Designing a minibinder against an archaeal TfoX/Sxy family protein

The surface covered by this binder is made of beta strands and their neighboring loops, where methionines and aromatic side chains lie among several lysines. It belongs to a TfoX/Sxy family protein from a Candidatus Methanofastidiosa archaeon, and the sequence used may be a single domain. All structures and binding effects described here are computed, not measured.

Target sequence: MSWNKSPPELIELFADLNEPFECERKKMFGYPVCYVNGNMFTGLYEDKIIIRLSNEEKEEALSKKELFGPFESMGKTMKQYVTIIDPLTKERSFIASWLNKSFEYTKSLPPKEKKKG

Starting binder, 93 residues: EEEEEEEEEEETEEEAHIRWIKSRLRKILLRIFISGEDLEEALEEIVEIAKKSKNKLEKKAVKEVFEEAEDDVSDFAKKPVKKALKKIDEILQ

The predicted pose of the binder on its target:
Amino acid sequence: MSWNKSPPELIELFADLNEPFECERKKMFGYPVCYVNGNMFTGLYEDKIIIRLSNEEKEEALSKKELFGPFESMGKTMKQYVTIIDPLTKERSFIASWLNKSFEYTKSLPPKEKKKG
Amino acid sequence: EEEEEEEEEEETEEEAHIRWIKSRLRKILLRIFISGEDLEEALEEIVEIAKKSKNKLEKKAVKEVFEEAEDDVSDFAKKPVKKALKKIDEILQ
């Protein structure tokens, strides 16, 4: 089992496409991730973009098996997320559209609050 | 210019095991942070890895991943990481 870094070109693309969003930008073990109101909405995992979606949008995305897949790690599925497959081969407007869906959905979720301020 | 050469940088068996430990721990922690998985379930997997970490290098690798997690994640995930660290310290002695 190995830990695969994201390609540099994908990191650049991801940063460019997420620039318009008012969000908190962090890294998680070297993978860039973005939060809104304390809830993660998107990030990189290996060579894929992960996005958090509503159940309805997730079902729509997963019906397009050449564009999206489930987010799985160590035999477990992260039910709130889907992956955009081969993002460097996709049109930027396609990715941007789905990032926006993810941002708006996640922004609508209850904020996560830090009680130890 | 190419900086990597074919070389004797083949990993030793110990180095490969250290990389495996770190990789597995990172994936478990990532799963907790992304999915909101119950810490108790994930703790069982973490404890099993810590018990297999018998020498100083392996124990150091486990601690490094948790320190990395504490620095990398937002404040809202910090408390579960600190709780896991306490358990790991007890196991590693």
């Amino acid at each position: 089992m190995s830990w695969n870094k994201s390609p540099p070109e994908l990191i650049e693309l991801f940063a460019d496409l997420n620039e318009p969003f008012e969000c908190e930008r962090k890294k998680m073990f070297g993978y860039p991730v973005c939060y809104v109101n304390g809830n993660m909405f998107t990030g990189l995992y290996e060579d894929k973009i992960i996005i958090r979606l509503s159940n309805e949008e997730k079902e729509e995305a997963l019906s397009k098996k050449e564009l999206f897949g489930p987010f799985e790690s160590m035999g477990k599925t992260m039910k709130q997320y889907v992956t955009i497959i081969d993002p460097l081969t996709k049109e930027r407007s396609f990715i941007a559209s789905w990032l926006n869906k993810s941002f708006e959905y996640t922004k609508s979720l209850p904020p996560k609050e830090k009680k130890k301020g | 210019e190419e900086e990597e050469e074919e070389e004797e940088e083949e990993e030793t068996e110990e180095e490969a095991h250290i990389r495996w430990i770190k990789s597995r721990l990172r994936k478990i922690l990532l799963r907790i942070f992304i999915s909101g998985e119950d810490l108790e379930e994930a703790l069982e997997e973490i404890v099993e890895i810590a018990k297999k970490s018998k020498n100083k290098l392996e124990k150091k690798a486990v601690k490094e991943v948790f320190e990395e997690a504490e620095d990398d994640v937002s404040d809202f995930a910090k408390k579960p990481v600190k709780k896991a660290l306490k358990k790991i310290d007890e196991i590693l002695q």

At the start, the binder's first helix lays Leu30, Phe33 and Ile34 against a hydrophobic stretch of the target that includes Met28, Phe29, Tyr31, Met40, Tyr45, Phe71 and Tyr81. The binder's third helix approaches target Phe29 with Val65, Glu68 and Ala69. Each trial mutates the best design so far, called the current lead, and is compared with it. Mutations always refer to the binder.

Trial 1 is S23V, which, from what the model says, likely enhances binding. In the first helix, binder Ser23 only grazes target Trp3, whereas valine rests against Met1, Ser2 and Trp3. A small nonpolar side chain plausibly suits the methionine and the indole ring better than a hydroxyl does. Elsewhere, binder Asp75 gains a salt bridge to target Lys26, and binder Asp72 loses contact with target Lys27. The S23V design becomes the current lead.

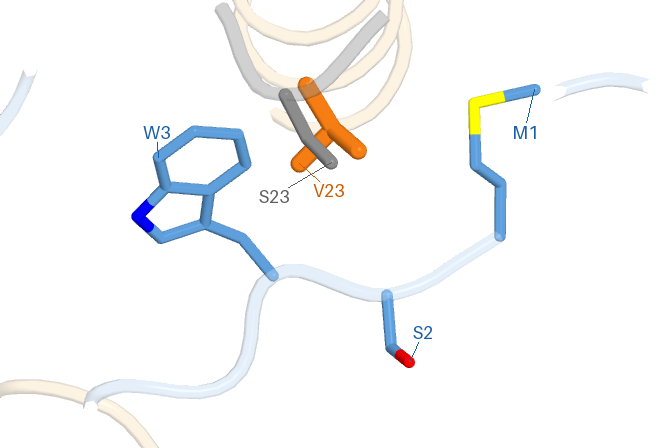
S23V beside target Met1, Ser2 and Trp3, with the old side chain gray, the new one orange and target residues blue, as in all the close-ups. These views use one predicted model apiece and draw its polar contacts as dashes; the text follows the consensus of the predictions, so the two can differ.

Trial 2 is R26K+R31H, and the call is that predicted binding is up. Both positions are in the first helix and keep their partners: target Trp3 and Phe29 for position 26, and Lys76 and Met78 for position 31. Binder Ile34 gains target Met78, although binder Leu30 loses Trp3 and Phe29 and the Asp75 salt bridge disappears. A mostly neutral histidine may sit more comfortably than arginine beside the positive Lys76, but neither mutation is tested alone. Both are carried forward.

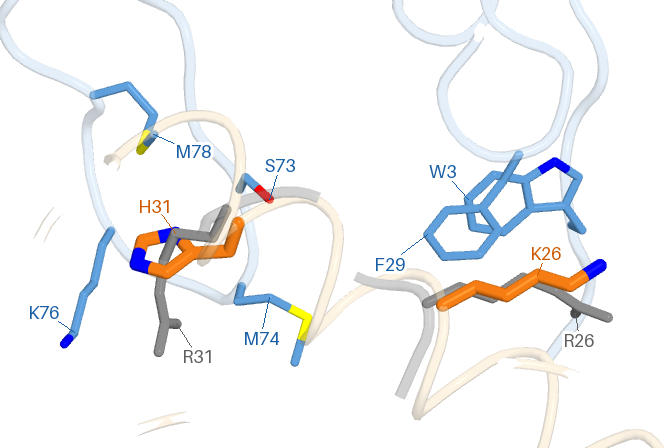
R26K+R31H with target Trp3, Phe29, Ser73, Met74, Lys76 and Met78.

Trial 3 is E68Q+F76A. Against the current lead, it is predicted to leave binding about unchanged. In the third helix, glutamine lies against target Phe29 as glutamate does, which suggests that the negative charge is dispensable. Binder Phe76, in a loop, only brushes target Lys112, and alanine makes no lasting contact. The current lead stays.

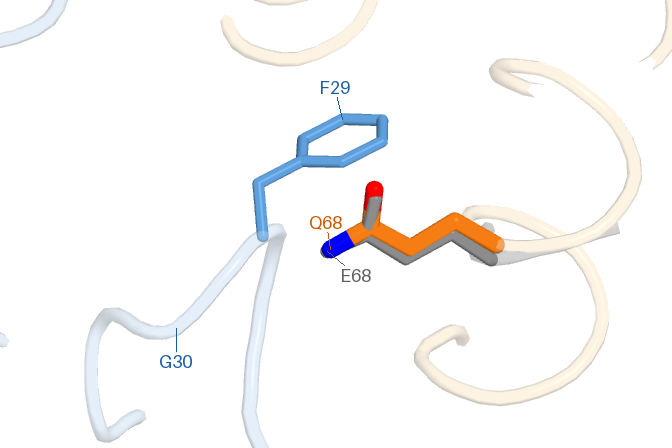
E68Q beside target Phe29 and Gly30.

Trial 4 is F33Y+D72A, which appears strongly detrimental to predicted binding. In the current lead, binder Phe33 contacts target Met28 and Phe29, while Asp72, in the third helix, touches target Lys27 and hydrogen-bonds to the Phe29 backbone. The mutant cannot be placed reliably on the target, so there are no new contacts to read. Tyrosine adds a hydroxyl in hydrophobic surroundings and alanine gives up a hydrogen bond, and this trial alone cannot say which matters. The pair is dropped.

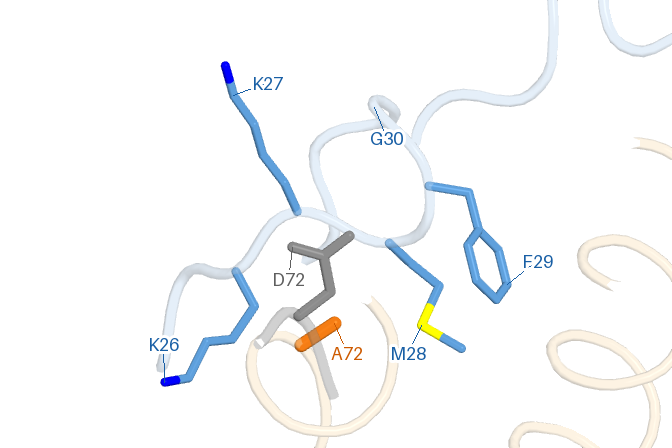
D72A with target Lys26, Lys27, Met28, Phe29 and Gly30.

Trial 5 is I28L+E68L, and the model says it likely diminishes binding sharply. Before the change, binder Ile28 in the first helix meets target Met74, and Glu68 meets target Phe29. Afterward, the binder's position is too uncertain to interpret. Leucine might seem a natural partner for either, but matching hydrophobic side chains is no guarantee of a fit. Neither mutation is kept.

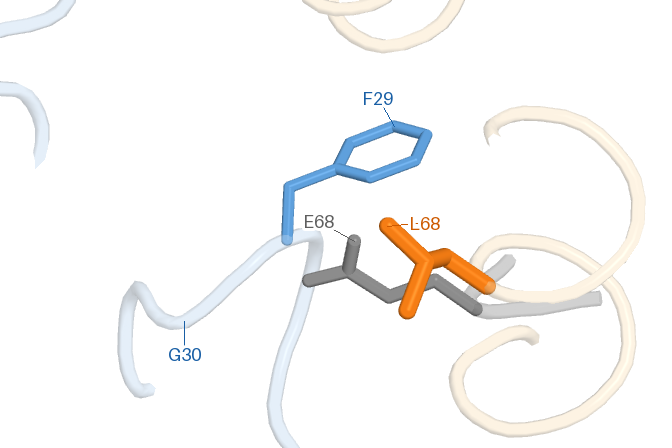
E68L beside target Phe29 and Gly30.

Trial 6 is E68K+A69S, and the computed call is that binding is far down. These neighbors in the third helix both touch target Phe29 in the current lead, and the mutant again yields no trustworthy arrangement. Reversing a charge near a lysine-rich target could be costly, as could putting a hydroxyl against an aromatic ring. The effects cannot be separated, and the pair is discarded.

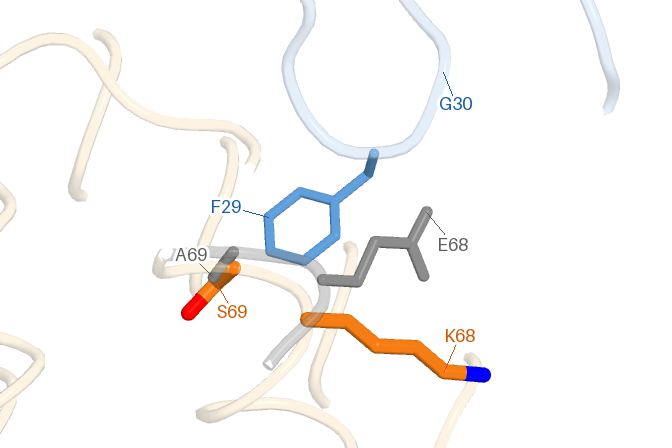
E68K+A69S beside target Phe29 and Gly30.

Trial 7 is F33I+D72A. Against the current lead, it is predicted to make a much better binder. Ile33 keeps target Met28 and lets go of Phe29. Ala72 gives up the aspartate's contacts with target Lys27 and the Phe29 backbone, and instead sits against Met28 and hydrogen-bonds through its own backbone to Tyr35. Binder Leu30 recovers target Trp3 and Phe29, binder His31 gains a hydrogen bond to the target Ser73 backbone, and binder Lys27 leaves target Met74.

Two smaller nonpolar side chains seem to let the helices settle around target Met28. Trial 4 has the same parent and also contains D72A, so isoleucine is clearly favored over tyrosine at position 33 in that setting. How the gain divides between F33I and D72A remains unknown. Both enter the current lead.

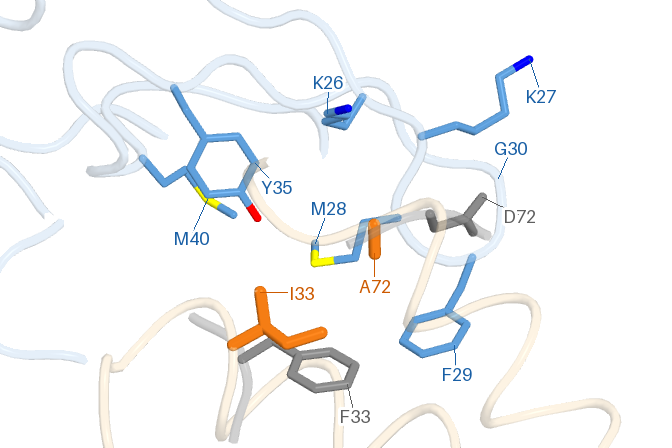
F33I+D72A with target Lys26, Lys27, Met28, Phe29, Gly30, Tyr35 and Met40.

Trial 8 is K27H+D38G, which appears very harmful to modelled binding. In the first helix, histidine keeps the lysine's partners, target Met1 and Trp3, and adds Met74. Loop position 38 has no persistent target contact as either aspartate or glycine. Binder Ile33 gains target Phe29 and Ile34 gains a backbone hydrogen bond to target Tyr81, but Val23 loses target Ser2 and Leu30 loses Phe29 and Tyr31. The first helix may be seated less well, and the pair is rejected.

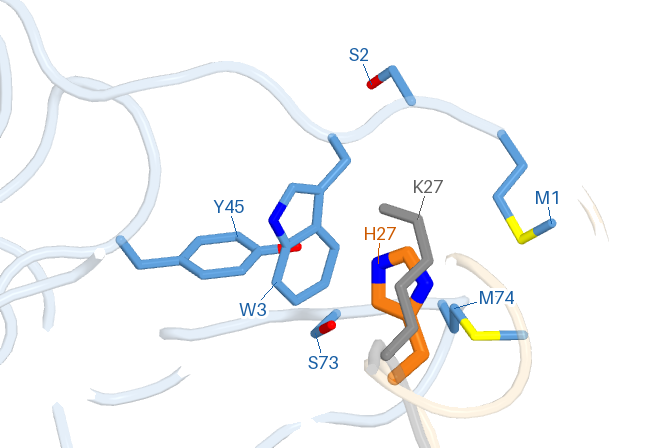
K27H with target Met1, Ser2, Trp3, Tyr45, Ser73 and Met74.

Trial 9 is K27H alone, which by the model's account likely diminishes binding. Here histidine contacts target Trp3 and Met74 but not Met1, and binder Val23 again loses target Ser2. The long, flexible lysine may fit beside the target's N-terminus better than a ring does. The drop is smaller than in trial 8, suggesting that D38G adds a cost there, perhaps by loosening its loop. Lys27 stays.

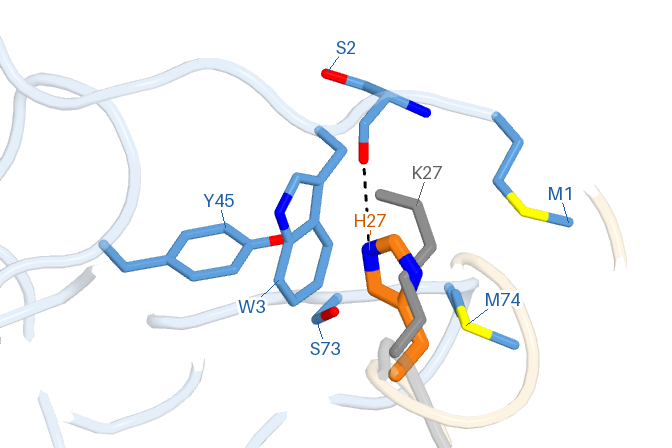
K27H as a single mutation, with target Met1, Ser2, Trp3, Tyr45, Ser73 and Met74.

Trial 10 is F76A, for which the call is that predicted binding is essentially flat. In the current lead, binder Phe76 lies across target loop residues Asn37, Gly38, Lys112, Glu113 and Lys114. Alanine retains only Lys114. These polar, probably mobile loops seem to offer an aromatic ring little reward, so a broad contact need not be a valuable one. The current lead is unchanged.

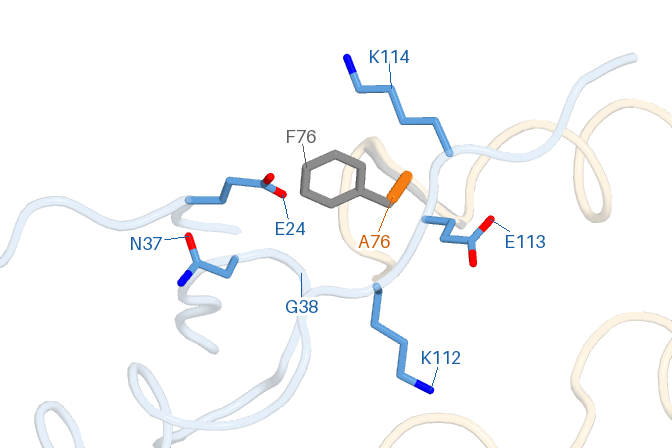
F76A with target Glu24, Asn37, Gly38, Lys112, Glu113 and Lys114.

Trial 11 is E2F+I34M. Compared with the current lead, it is predicted to give a poorer binder. Position 2, in a loop at the binder's N-terminus, stays clear of the target before and after. Binder Ile34 occupies a pocket of target Met28, Met40, Ile50, Phe71, Met78 and Tyr81. Methionine keeps those partners and adds a backbone hydrogen bond to Tyr81, so the contacts do not explain the decline. The pair is not kept.

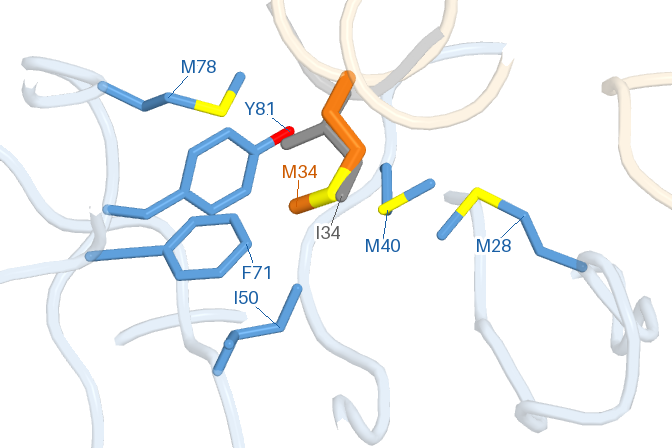
I34M among target Met28, Met40, Ile50, Phe71, Met78 and Tyr81.

Trial 12 is K27H+F76A, which appears detrimental to predicted binding. Binder His27 touches target Met1, Trp3 and Met74, while Ala76 keeps only target Glu113 and Lys114. Binder Asp71 gains a hydrogen bond with target Lys27, backbone to backbone. The single mutations in trials 9 and 10 point to K27H as the cause. Since Met1 is retained here, losing it cannot be the general explanation for histidine's cost. The current lead stands.

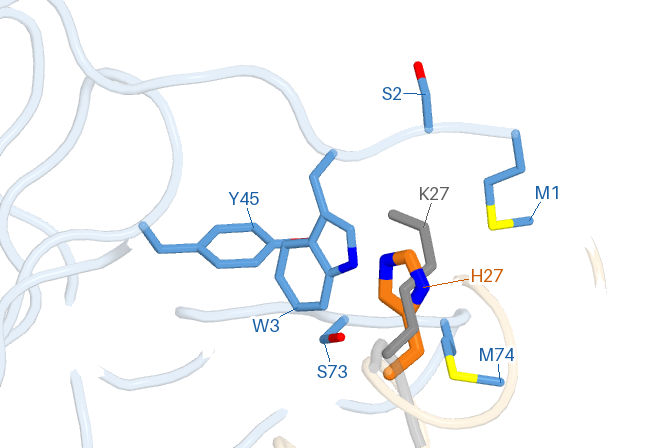
K27H, from the pair with F76A, beside target Met1, Ser2, Trp3, Tyr45, Ser73 and Met74.

Trial 13 is E7P+S35D, which the model says likely weakens binding greatly. Binder loop position 7 has no regular target partner either way. In the first helix, Ser35 skims target Met78 and Gln80, and aspartate skims only Met78. Binder Lys27 gains target Met74, and Ile33 gains target Phe29. These small shifts do not account for the loss. Proline could distort the binder's backbone, or a charge could be unwelcome near the hydrophobic pocket. Both mutations are dropped.

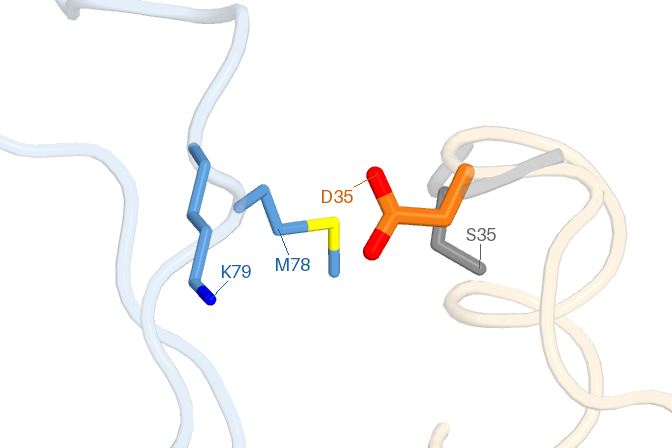
S35D beside target Met78 and Lys79.

Trial 14 is W20I+L29I, and the call is that expected binding is steeply down. In the first helix, position 20 loses a faint contact with target Met1, while position 29 stays against target Phe29. Binder Arg19 gains a hydrogen bond to the Met1 backbone, and binder Lys27 reaches target Met74. With so little lost at the interface, the cause may be internal, since removing a tryptophan and adding beta-branched residues can unsettle a helix. The pair is set aside.

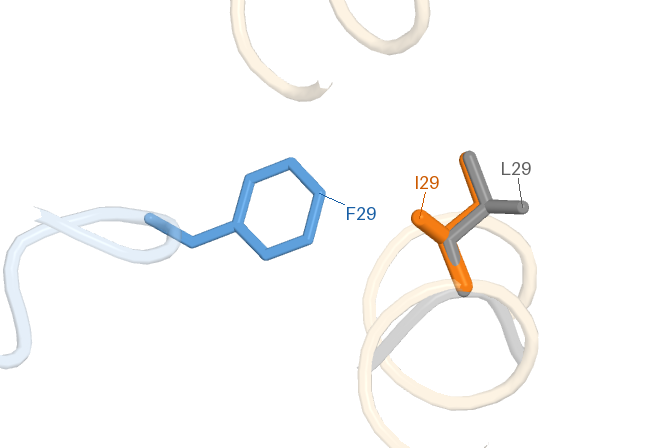
L29I beside target Phe29.

Trial 15 is E2F alone. Against the current lead, binding is predicted to be about the same. Neither glutamate nor phenylalanine engages the target from this loop. That makes I34M the likely source of the decline in trial 11, perhaps because compact isoleucine fills the pocket with less loss of flexibility than methionine. E2F is not adopted.

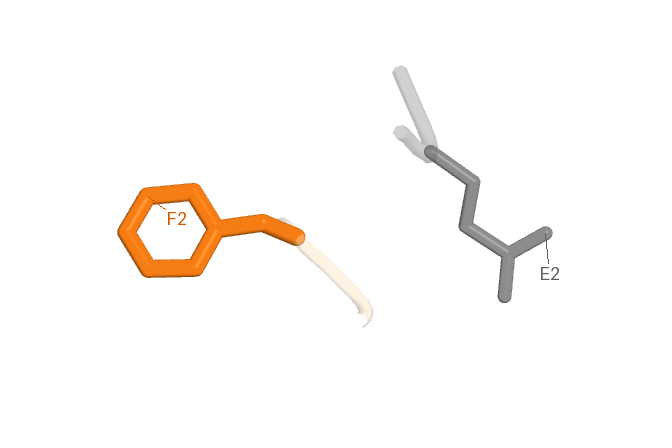
E2F, with the old binder laid onto the new pose and no target residue close enough to draw.

Trial 16 is L30W+P80Y, which appears severely detrimental to computed binding. Binder Leu30 nestles among target Trp3, Met28, Phe29, Tyr31 and Tyr45. Tryptophan gives up Phe29 and Tyr31 and reaches Phe71. Binder Ile34 gains a backbone hydrogen bond to target Tyr81, but binder Val23 loses target Ser2 and binder Lys26 loses Trp3. The indole may be too bulky for this site. Position 80, in the fourth helix, stays off the target, though P80Y could still affect the fold. Neither is kept.

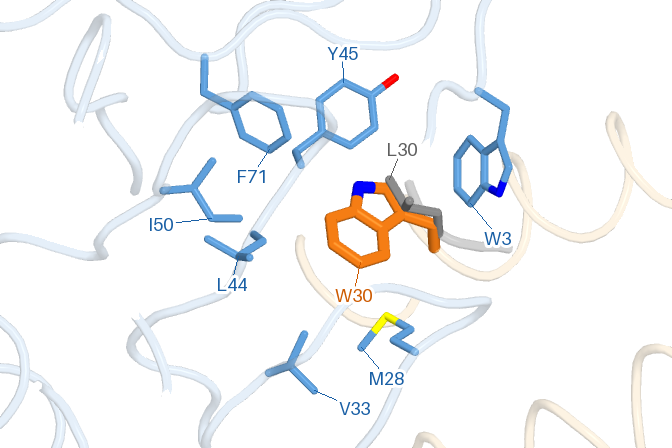
L30W among target Trp3, Met28, Val33, Leu44, Tyr45, Ile50 and Phe71.

Trial 17 is E68V, which, going by the model, likely diminishes binding substantially. Valine still touches target Phe29, and binder Ser35 settles against target Met78, but binder Ala72 loses its backbone hydrogen bond to target Tyr35. Valine is a poor helix former and may shift the third helix. Across the variants at position 68, only glutamine, the closest to glutamate in shape, is tolerated, although leucine and lysine are tested only in pairs. Glu68 remains.

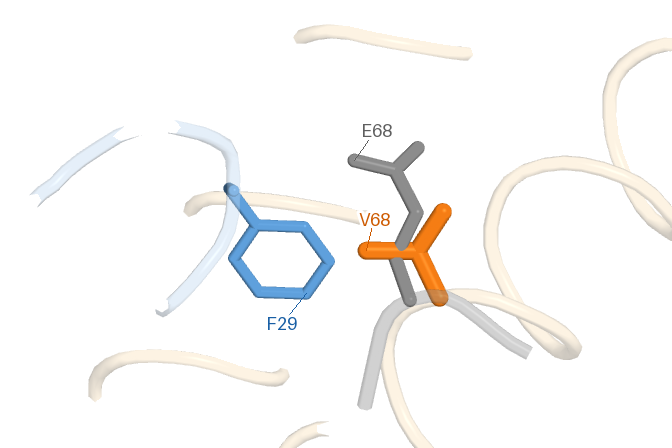
E68V beside target Phe29.

Trial 18 is V23A+D75N, and the call is that predicted binding is far down. Binder Ala23 keeps target Met1, Ser2 and Trp3, with less side chain to offer them. In the current lead, binder loop residue Asp75 forms a salt bridge with target Lys26 and a backbone hydrogen bond with target Glu24, despite their like charges. Asparagine only grazes target Lys26 and Lys115. Binder Asp38 gains a salt bridge to target Lys76, and Ile28 gains target Met74. However, binder His31, Ile34 and Ala72 lose their links to target Lys76, Met28 and Tyr35, respectively. Either mutation could be responsible, and both are discarded.

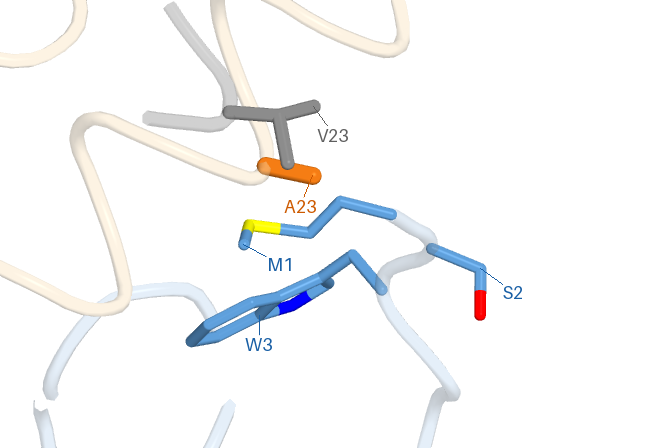
V23A beside target Met1, Ser2 and Trp3.

The best design overall is the one from trial 7, carrying S23V+R26K+R31H+F33I+D72A. It is predicted to bind far better than the starting design, with a confidently modelled interface.

Final binder: EEEEEEEEEEETEEEAHIRWIKVRLKKILLHIIISGEDLEEALEEIVEIAKKSKNKLEKKAVKEVFEEAEDAVSDFAKKPVKKALKKIDEILQ

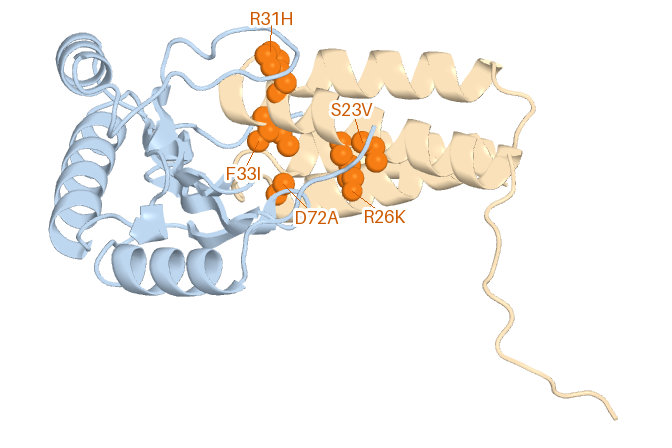
The final complex, with the target pale blue, the binder pale orange and the side chains that differ from the start shown as orange spheres.

For this target, the predictions favor a hydrophobic center built from modestly sized side chains. Binder Leu30 sits among the target's aromatic rings, Ile34 fills the pocket bounded by target Met40, Ile50, Phe71 and Tyr81, and Ile33 and Ala72 meet target Met28. Around target Phe29, the favored arrangement has binder Lys26, Leu29, Val65 and Ala69, with glutamate or possibly glutamine at position 68.

At the edges, the predictions favor valine at binder position 23 and lysine at 27 against the target's N-terminus. The best design also has His31 hydrogen-bonded to target Ser73 and Asp75 paired with target Lys26, though neither is tested alone. Binder positions 2 and 76 accept the substitutions tried with little predicted effect.

The predictions argue against histidine at binder position 27, tyrosine at 33, valine at 68 and probably methionine at 34. Tryptophan at 30 and the loss of charge at 75 are suspect, on the evidence of paired mutations only. Glycine or proline changes away from the interface also call for caution, since each accompanies a large predicted loss.